The target is a cyclic nucleotide-binding domain-containing protein from Alphaproteobacteria.

Target sequence: MDGLNSTFAWGNASEDLALFRTLSSEQRRKAVRAMVRRDLVRGQMLVAQGEPSDALFIVLHGALAVRKSGDTAVIAELRAGELVGEIGFFANVPRTADVIAIRDTSVLVLTRAAYHELAEHTPEIVEAVLA

Starting binder sequence: NKEKLFESIMEKMEDYLESERAKKITKKYPLKYLKKILSKLKKKYKGKEKTGEVWFKFLEDFFTLLYLAQQGDPEQLQKFLDKIEKV

In silico complex, binder last:
């Protein structure tokens, strides 16, 4: 129960994410410093379909639902530790779906510029995003 | 050791492609076909892993493959395949 979906106080929950397990302590610190935390309340939209894919996200707590605009059917639910928006981000195409918090949610935000800088100096992040 | 990192990345790309999330995204194509394309992508980057830019481009090509597989347009996928074979 100590995985990425733990609801108990991981003061440094980002350090326990599977994404970071292959990184050294210094590499983890650099990755976390390159990211910004964003909090969402239930019902708040993280990204809208058709917007530029200029960042990817990692769920720290809560849950997000993925669905096409104008469609009530949920394509996927995303929980702690999971990546959000990675396909559109890396393929450099507009967001392919809406992503909405289905309860109070926190994410880490990694912009494209921050990712490029991080990957140049810490190529192990490439392996980590595939975890 | 960059060779070991490259091999680990290639293994993880295959694992990702076999994941339930990727299967839902790419269900318009047989997994065997997508793995064949991934093998060509691996050949494109083998021996070129010298900079972070190369690592980033490898990841971009992988997720472009997933995006195109999700779209299901064979002409776009073929254009991508032709592009990665020009290296």
């Amino acid at each position: 129960m100590d995985g990425l979906n733990s609801t108990f106080a991981w003061g440094n929950a980002s350090e326990d994410l599977a994404l970071f397990r292959t990184l050294s302590s210094e590499q983890r610190r650099k990755a976390v410093r390159a990211m910004v935390r964003r909090d969402l309340v239930r019902g708040q939209m993280l990204v809208a379909q058709g917007e530029p894919s200029d960042a990817l996200f990692i769920v720290l707590h809560g849950a997000l639902a993925v669905r096409k605009s104008g469609d009530t059917a949920v394509i996927a639910e995303l929980r702690a530790g999971e990546l959000v928006g990675e396909i559109g981000f890396f393929a450099n195409v507009p967001r392919t779906a809406d992503v909405i918090a289905i309860r109070d949610t926190s994410v880490l935000v990694l912009t494209r510029a921050a990712y490029h800088e991080l990957a140049e100096h810490t190529p192990e992040i490439v392996e980590a995003v595939l975890a | 050791n960059k060779e070991k990192l490259f091999e680990s990345i290639m293994e993880k790309m295959e694992d990702y492609l076999e994941s339930e999330r990727a299967k839902k995204i790419t269900k318009k194509y047989p997994l065997k076909y997508l793995k064949k394309i991934l093998s060509k992508l691996k050949k494109k980057y083998k021996g070129k892993e010298k900079t972070g830019e190369v690592w980033f481009k490898f990841l971009e090509d992988f997720f472009t493959l997933l995006y195109l597989a999700q779209q299901g347009d064979p002409e776009q996928l073929q254009k991508f395949l032709d592009k990665i074979e020009k290296v």

All structures and binding outcomes here are computed predictions, with nothing measured in the laboratory.

Problem: Are the binder changes M13D and E60D predicted to make it less effective than the incumbent (the best design so far, initially the starting one)?

Solution: Yes, far less effective. In helix 1, M13 packs against target L130, which D13 hardly reaches. In helix 4, E60 grazes target F90 and H116, and D60 only F90. A carboxylate beside leucine is a plausible cost, but the changes are not separated.

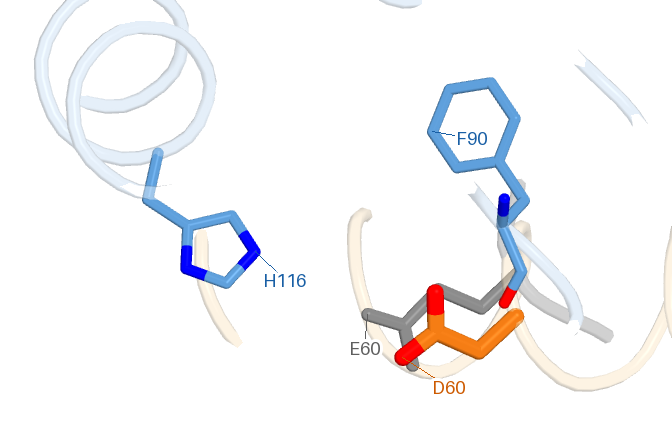
E60D beside target F90 and H116, with the old side chain gray, the new one orange and target residues blue. These views use one predicted model apiece and draw its polar contacts as dashes; only those that persist from model to model count as bonds in the text.

Problem: Is predicted binding enhanced by F63W?

Solution: No, diminished. In helix 4, F63 sits against target E86, I87, F90 and L130. Tryptophan keeps these and adds A91, but binder Y16 loses its hydrogen bond to target E86, and binder L59 leaves target V129. The larger ring may crowd its neighbours.

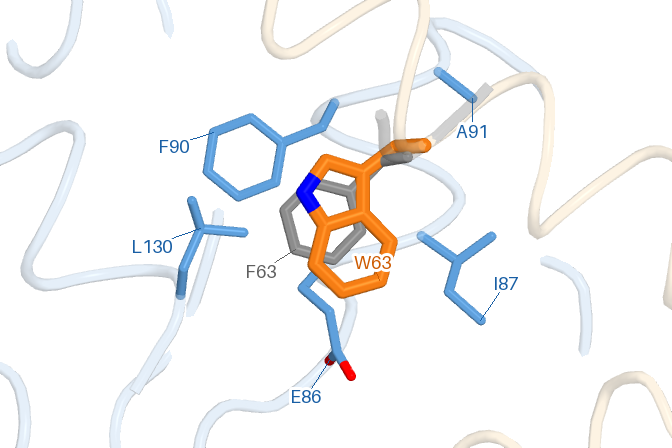
F63W with target E86, I87, F90, A91 and L130.

Problem: Would the Q70M mutant be expected to bind less well than the incumbent?

Solution: No, about as well, and it is not kept. Q70, in helix 4, has no lasting contact, whereas methionine reaches target T96. Meanwhile binder Y16 and Y67 lose their packing on target L130 and A91, respectively, perhaps cancelling the gain.

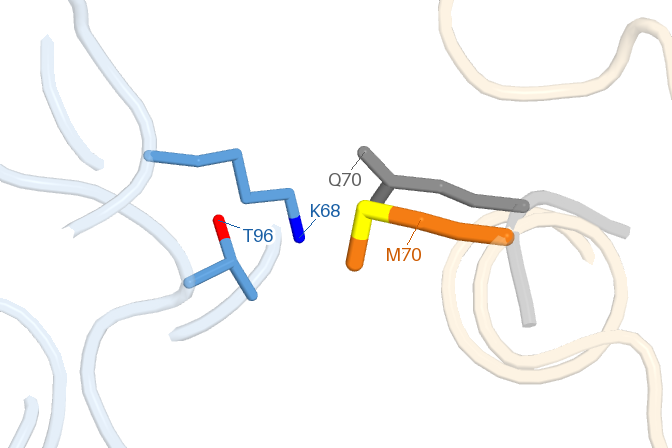
Q70M with target K68 and T96.

Problem: Does F63R gain or lose predicted affinity?

Solution: It loses a great deal. The mutant cannot be placed reliably on the target, so its contacts are unknown. Presumably a charged side chain is ill suited to the largely nonpolar patch that phenylalanine covers.

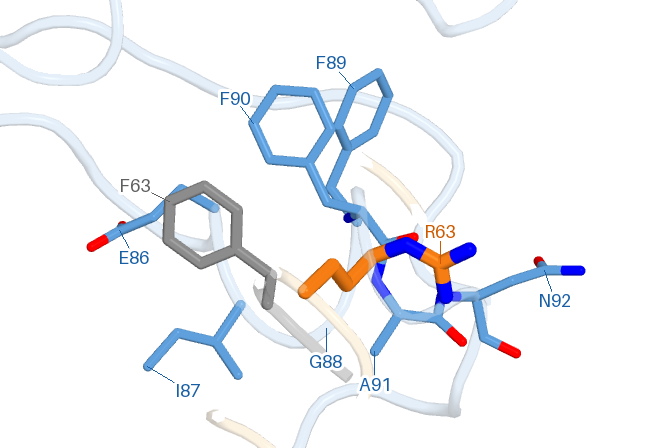
F63R, laid onto the earlier design's pose, near target E86, I87, F90 and A91.

Problem: Do Y16V and R21H render the modelled binder less effective?

Solution: Yes, less effective. In helix 1, valine retains Y16's packing on target L130 but cannot hydrogen-bond to E86. In helix 2, histidine gives up R21's salt bridge to target E86 and hydrogen bond to the L83 backbone. Stripping E86 of both polar partners probably hurts, though each change's share is unknown.

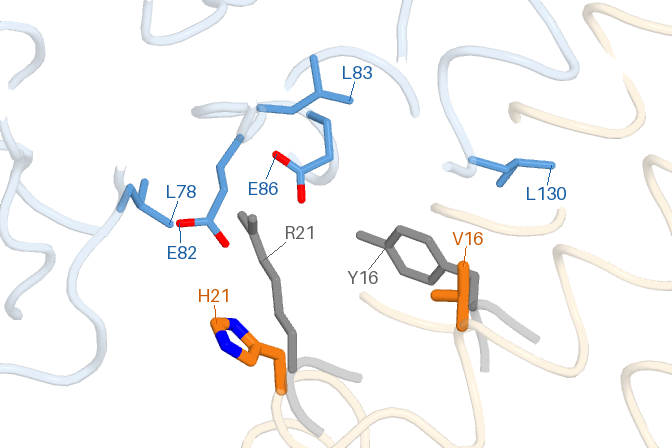
Y16V and R21H with target L83, E86 and L130.

Problem: Is computed binding enhanced by I9K?

Solution: No, diminished. I9, in helix 1, lies against target V126 and E127. Lysine forms a salt bridge with E127 but abandons V126, while binder L5, S8 and K12 all lose contact with E127. The charge pair apparently cannot repay the disrupted fit.

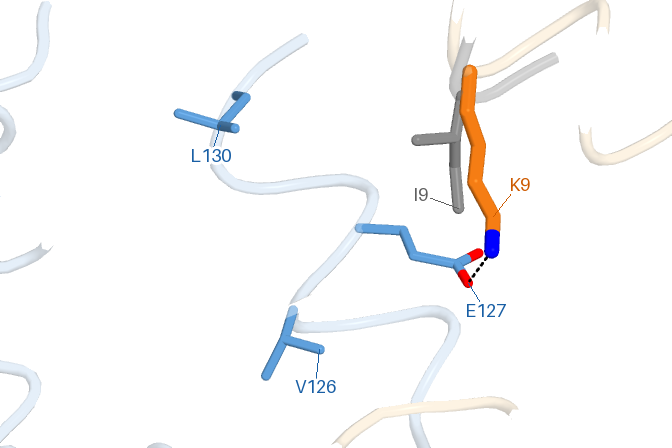
I9K with target V126, E127 and L130.

Problem: Would the mutant with M13I and D15E be expected to bind less well than the incumbent?

Solution: Yes, less well. Both lie in helix 1, where position 15 makes no persistent target contact either way. Isoleucine still meets target L130, but binder K12 and Y16 slip off it, and K12 also leaves target E127. Branching at 13 may disturb this packing, although D15E could contribute.

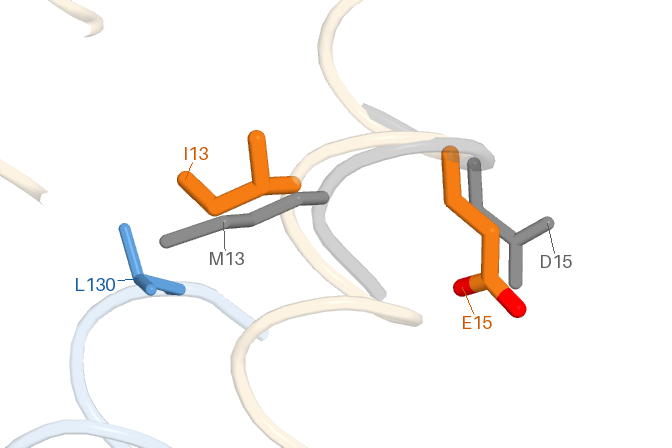
M13I and D15E with target L130.

Problem: Does the mutant with K12R and I25L gain or lose predicted affinity?

Solution: Neither, and the incumbent stays. In helix 1, arginine preserves K12's packing on target E127 and L130 and adds a salt bridge to E127. In helix 2, leucine only brushes target I87, which I25 rests against. The effects may be small or may offset each other.

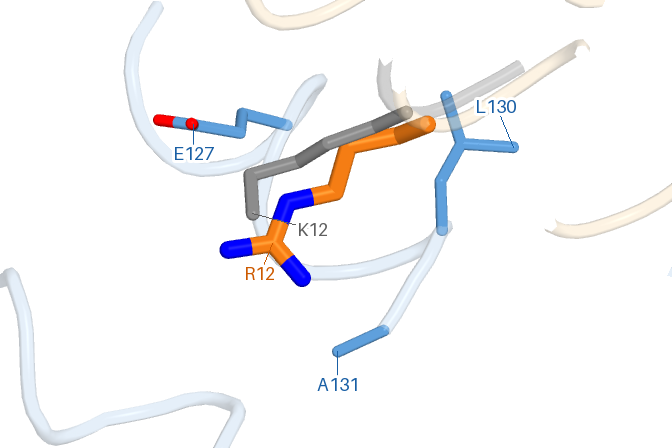
K12R with target E127, L130 and A131.

Problem: Is S8R predicted to render the binder less effective?

Solution: No, equally effective, and it is not adopted. This helix 1 serine hydrogen-bonds to target E127, whereas arginine packs against it and forms a salt bridge. One polar interaction seems as good as the other here.

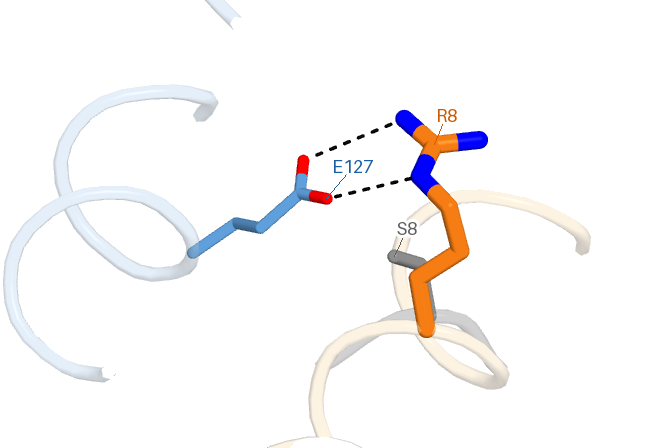
S8R with target E127.

Problem: Is modelled binding enhanced by E60L and L66E?

Solution: No, greatly diminished, and no trustworthy arrangement of the complex emerges. In the incumbent these helix 4 residues make only glancing contact, E60 with target F90 and H116, and L66 with target I87. A charge replacing leucine might upset the interface or the binder's fold, but neither change is tested alone.

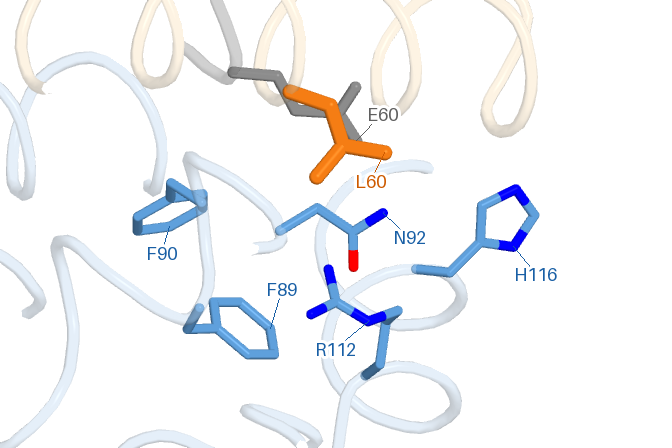
E60L near target F90, N92 and H116.

Problem: Would the mutant with S8R and R21K be expected to bind less well than the incumbent?

Solution: No, about as well, and neither change is kept. R8 again pairs with target E127. K21 keeps the salt bridge to target E86 but drops the hydrogen bond to the L83 backbone. Since S8R alone is neutral, that bond looks dispensable here.

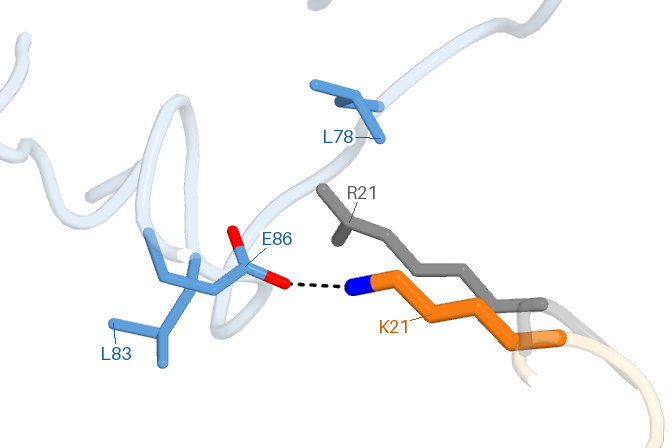
R21K with target L78, L83 and E86.

Problem: Does the mutant with I25N and F56Q gain or lose predicted affinity?

Solution: It gains affinity and becomes the incumbent. In helix 4, F56 packs against target F90, Y115 and H116. Glutamine leaves F90, keeps the other two, reaches A119 and hydrogen-bonds to H116. N25 gives up contact with target I87, and binder R21 loses its bond to the target L83 backbone. An amide may suit the polar groups of Y115 and H116, but the credit belongs to the pair of changes.

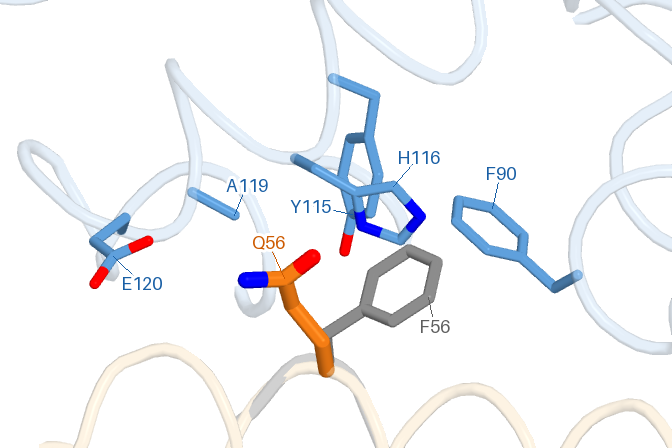
F56Q with target F90, Y115, H116 and A119.

Problem: Is E60H predicted to render the binder less effective?

Solution: No, more effective, so it joins I25N and F56Q in the new incumbent. Where glutamate only skims target F90 and H116, histidine hydrogen-bonds to the F90 backbone and packs against A91, plausibly because its ring can both donate a hydrogen bond and cover nonpolar surface. Binder R21 regains its backbone bond, Q56 shifts its hydrogen bond from target H116 to Y115 and leaves A119, and binder Y67 leaves target A91.

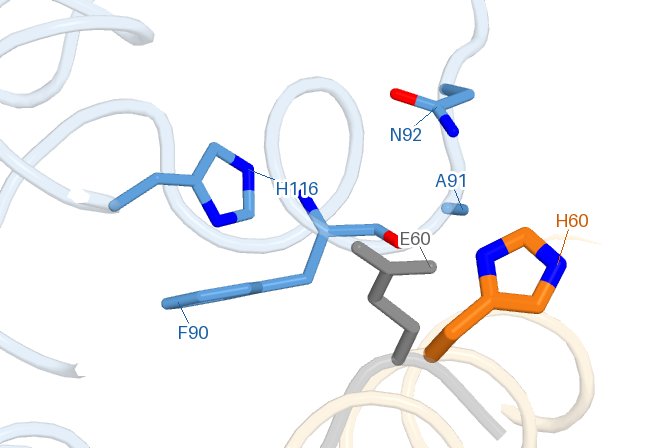
E60H with target F90, A91, N92 and H116.

Problem: Is computed binding enhanced by M13L and R21K?

Solution: No, sharply diminished. L13 still touches target L130, and K21 keeps both of arginine's polar interactions. Only binder F62's contact with target L130 disappears, which hardly explains so large a fall. The earlier tolerance of R21K casts suspicion on M13L, though that was in a different background.

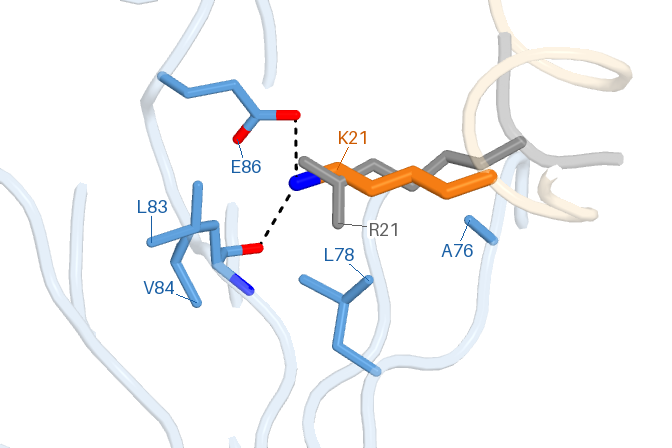
R21K with target L78, L83 and E86.

Problem: Would the L81M mutant be expected to bind less well than the incumbent?

Solution: No, about as well, and it is not retained. Neither side chain at this helix 5 position engages the target steadily, which fits a neutral exchange of similar nonpolar residues.

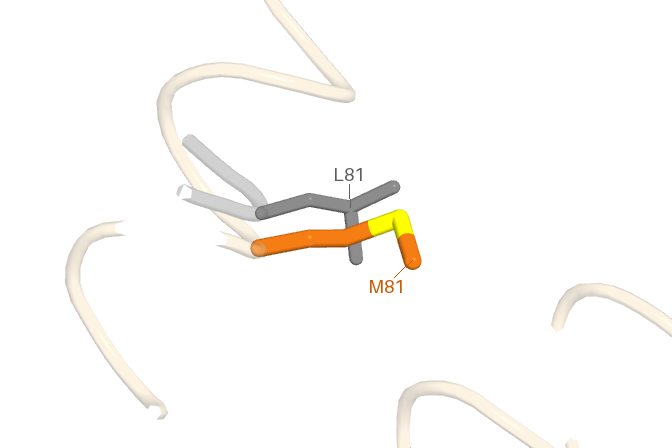
L81M, with no target residue close enough to draw.

Problem: Does the mutant with G52L and Q56M gain or lose predicted affinity?

Solution: It loses affinity. In helix 4, leucine reaches target A119 and E120, where glycine has no contact. Methionine packs against target Y115 and H116 but forfeits Q56's hydrogen bond. Binder K12 gains polar bonds to target E127 and binder I9 reaches target L130, yet I9 and L59 leave target V126, and binder F62 leaves L130. The lost bond or the shifted packing could be responsible.

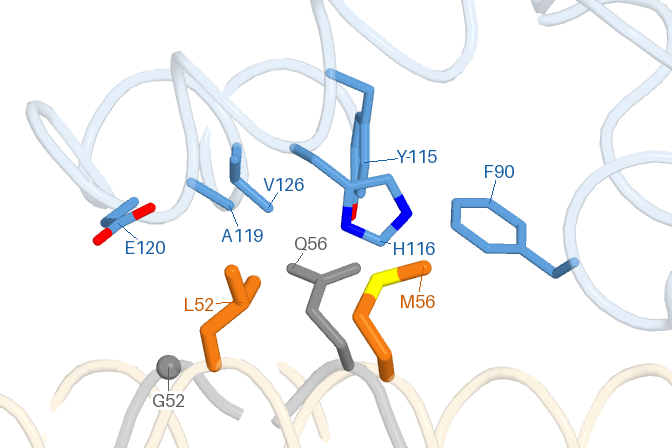
G52L and Q56M with target Y115, H116, A119, E120 and V126.

The best design carries I25N, F56Q and E60H. Its interface is modelled with confidence, and it is predicted to bind better than the start.

Final binder sequence: NKEKLFESIMEKMEDYLESERAKKNTKKYPLKYLKKILSKLKKKYKGKEKTGEVWQKFLHDFFTLLYLAQQGDPEQLQKFLDKIEKV

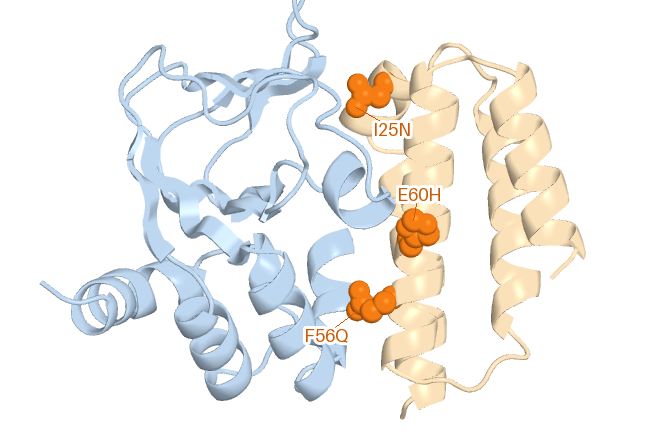
The final complex, with the target pale blue, the binder pale orange and changed side chains as orange spheres.

The predictions favor a well-fitted nonpolar centre, with binder I9, M13, L59, F62 and F63 covering target I87, F90, V126 and L130. Phenylalanine is preferred at 63 over tryptophan or arginine, and isoleucine at 9 over lysine. Methionine is the safest choice at 13, although its replacements all come with second changes.

Around that centre, they favor polar partners: Y16 and a positive residue at 21 for target E86, histidine at 60 for the F90 backbone, and glutamine at 56 for Y115, supported only in combination with N25. Extra salt bridges to target E127 bring no predicted gain in these mutants. Avoid charge in the nonpolar centre, and added contacts that displace existing packing.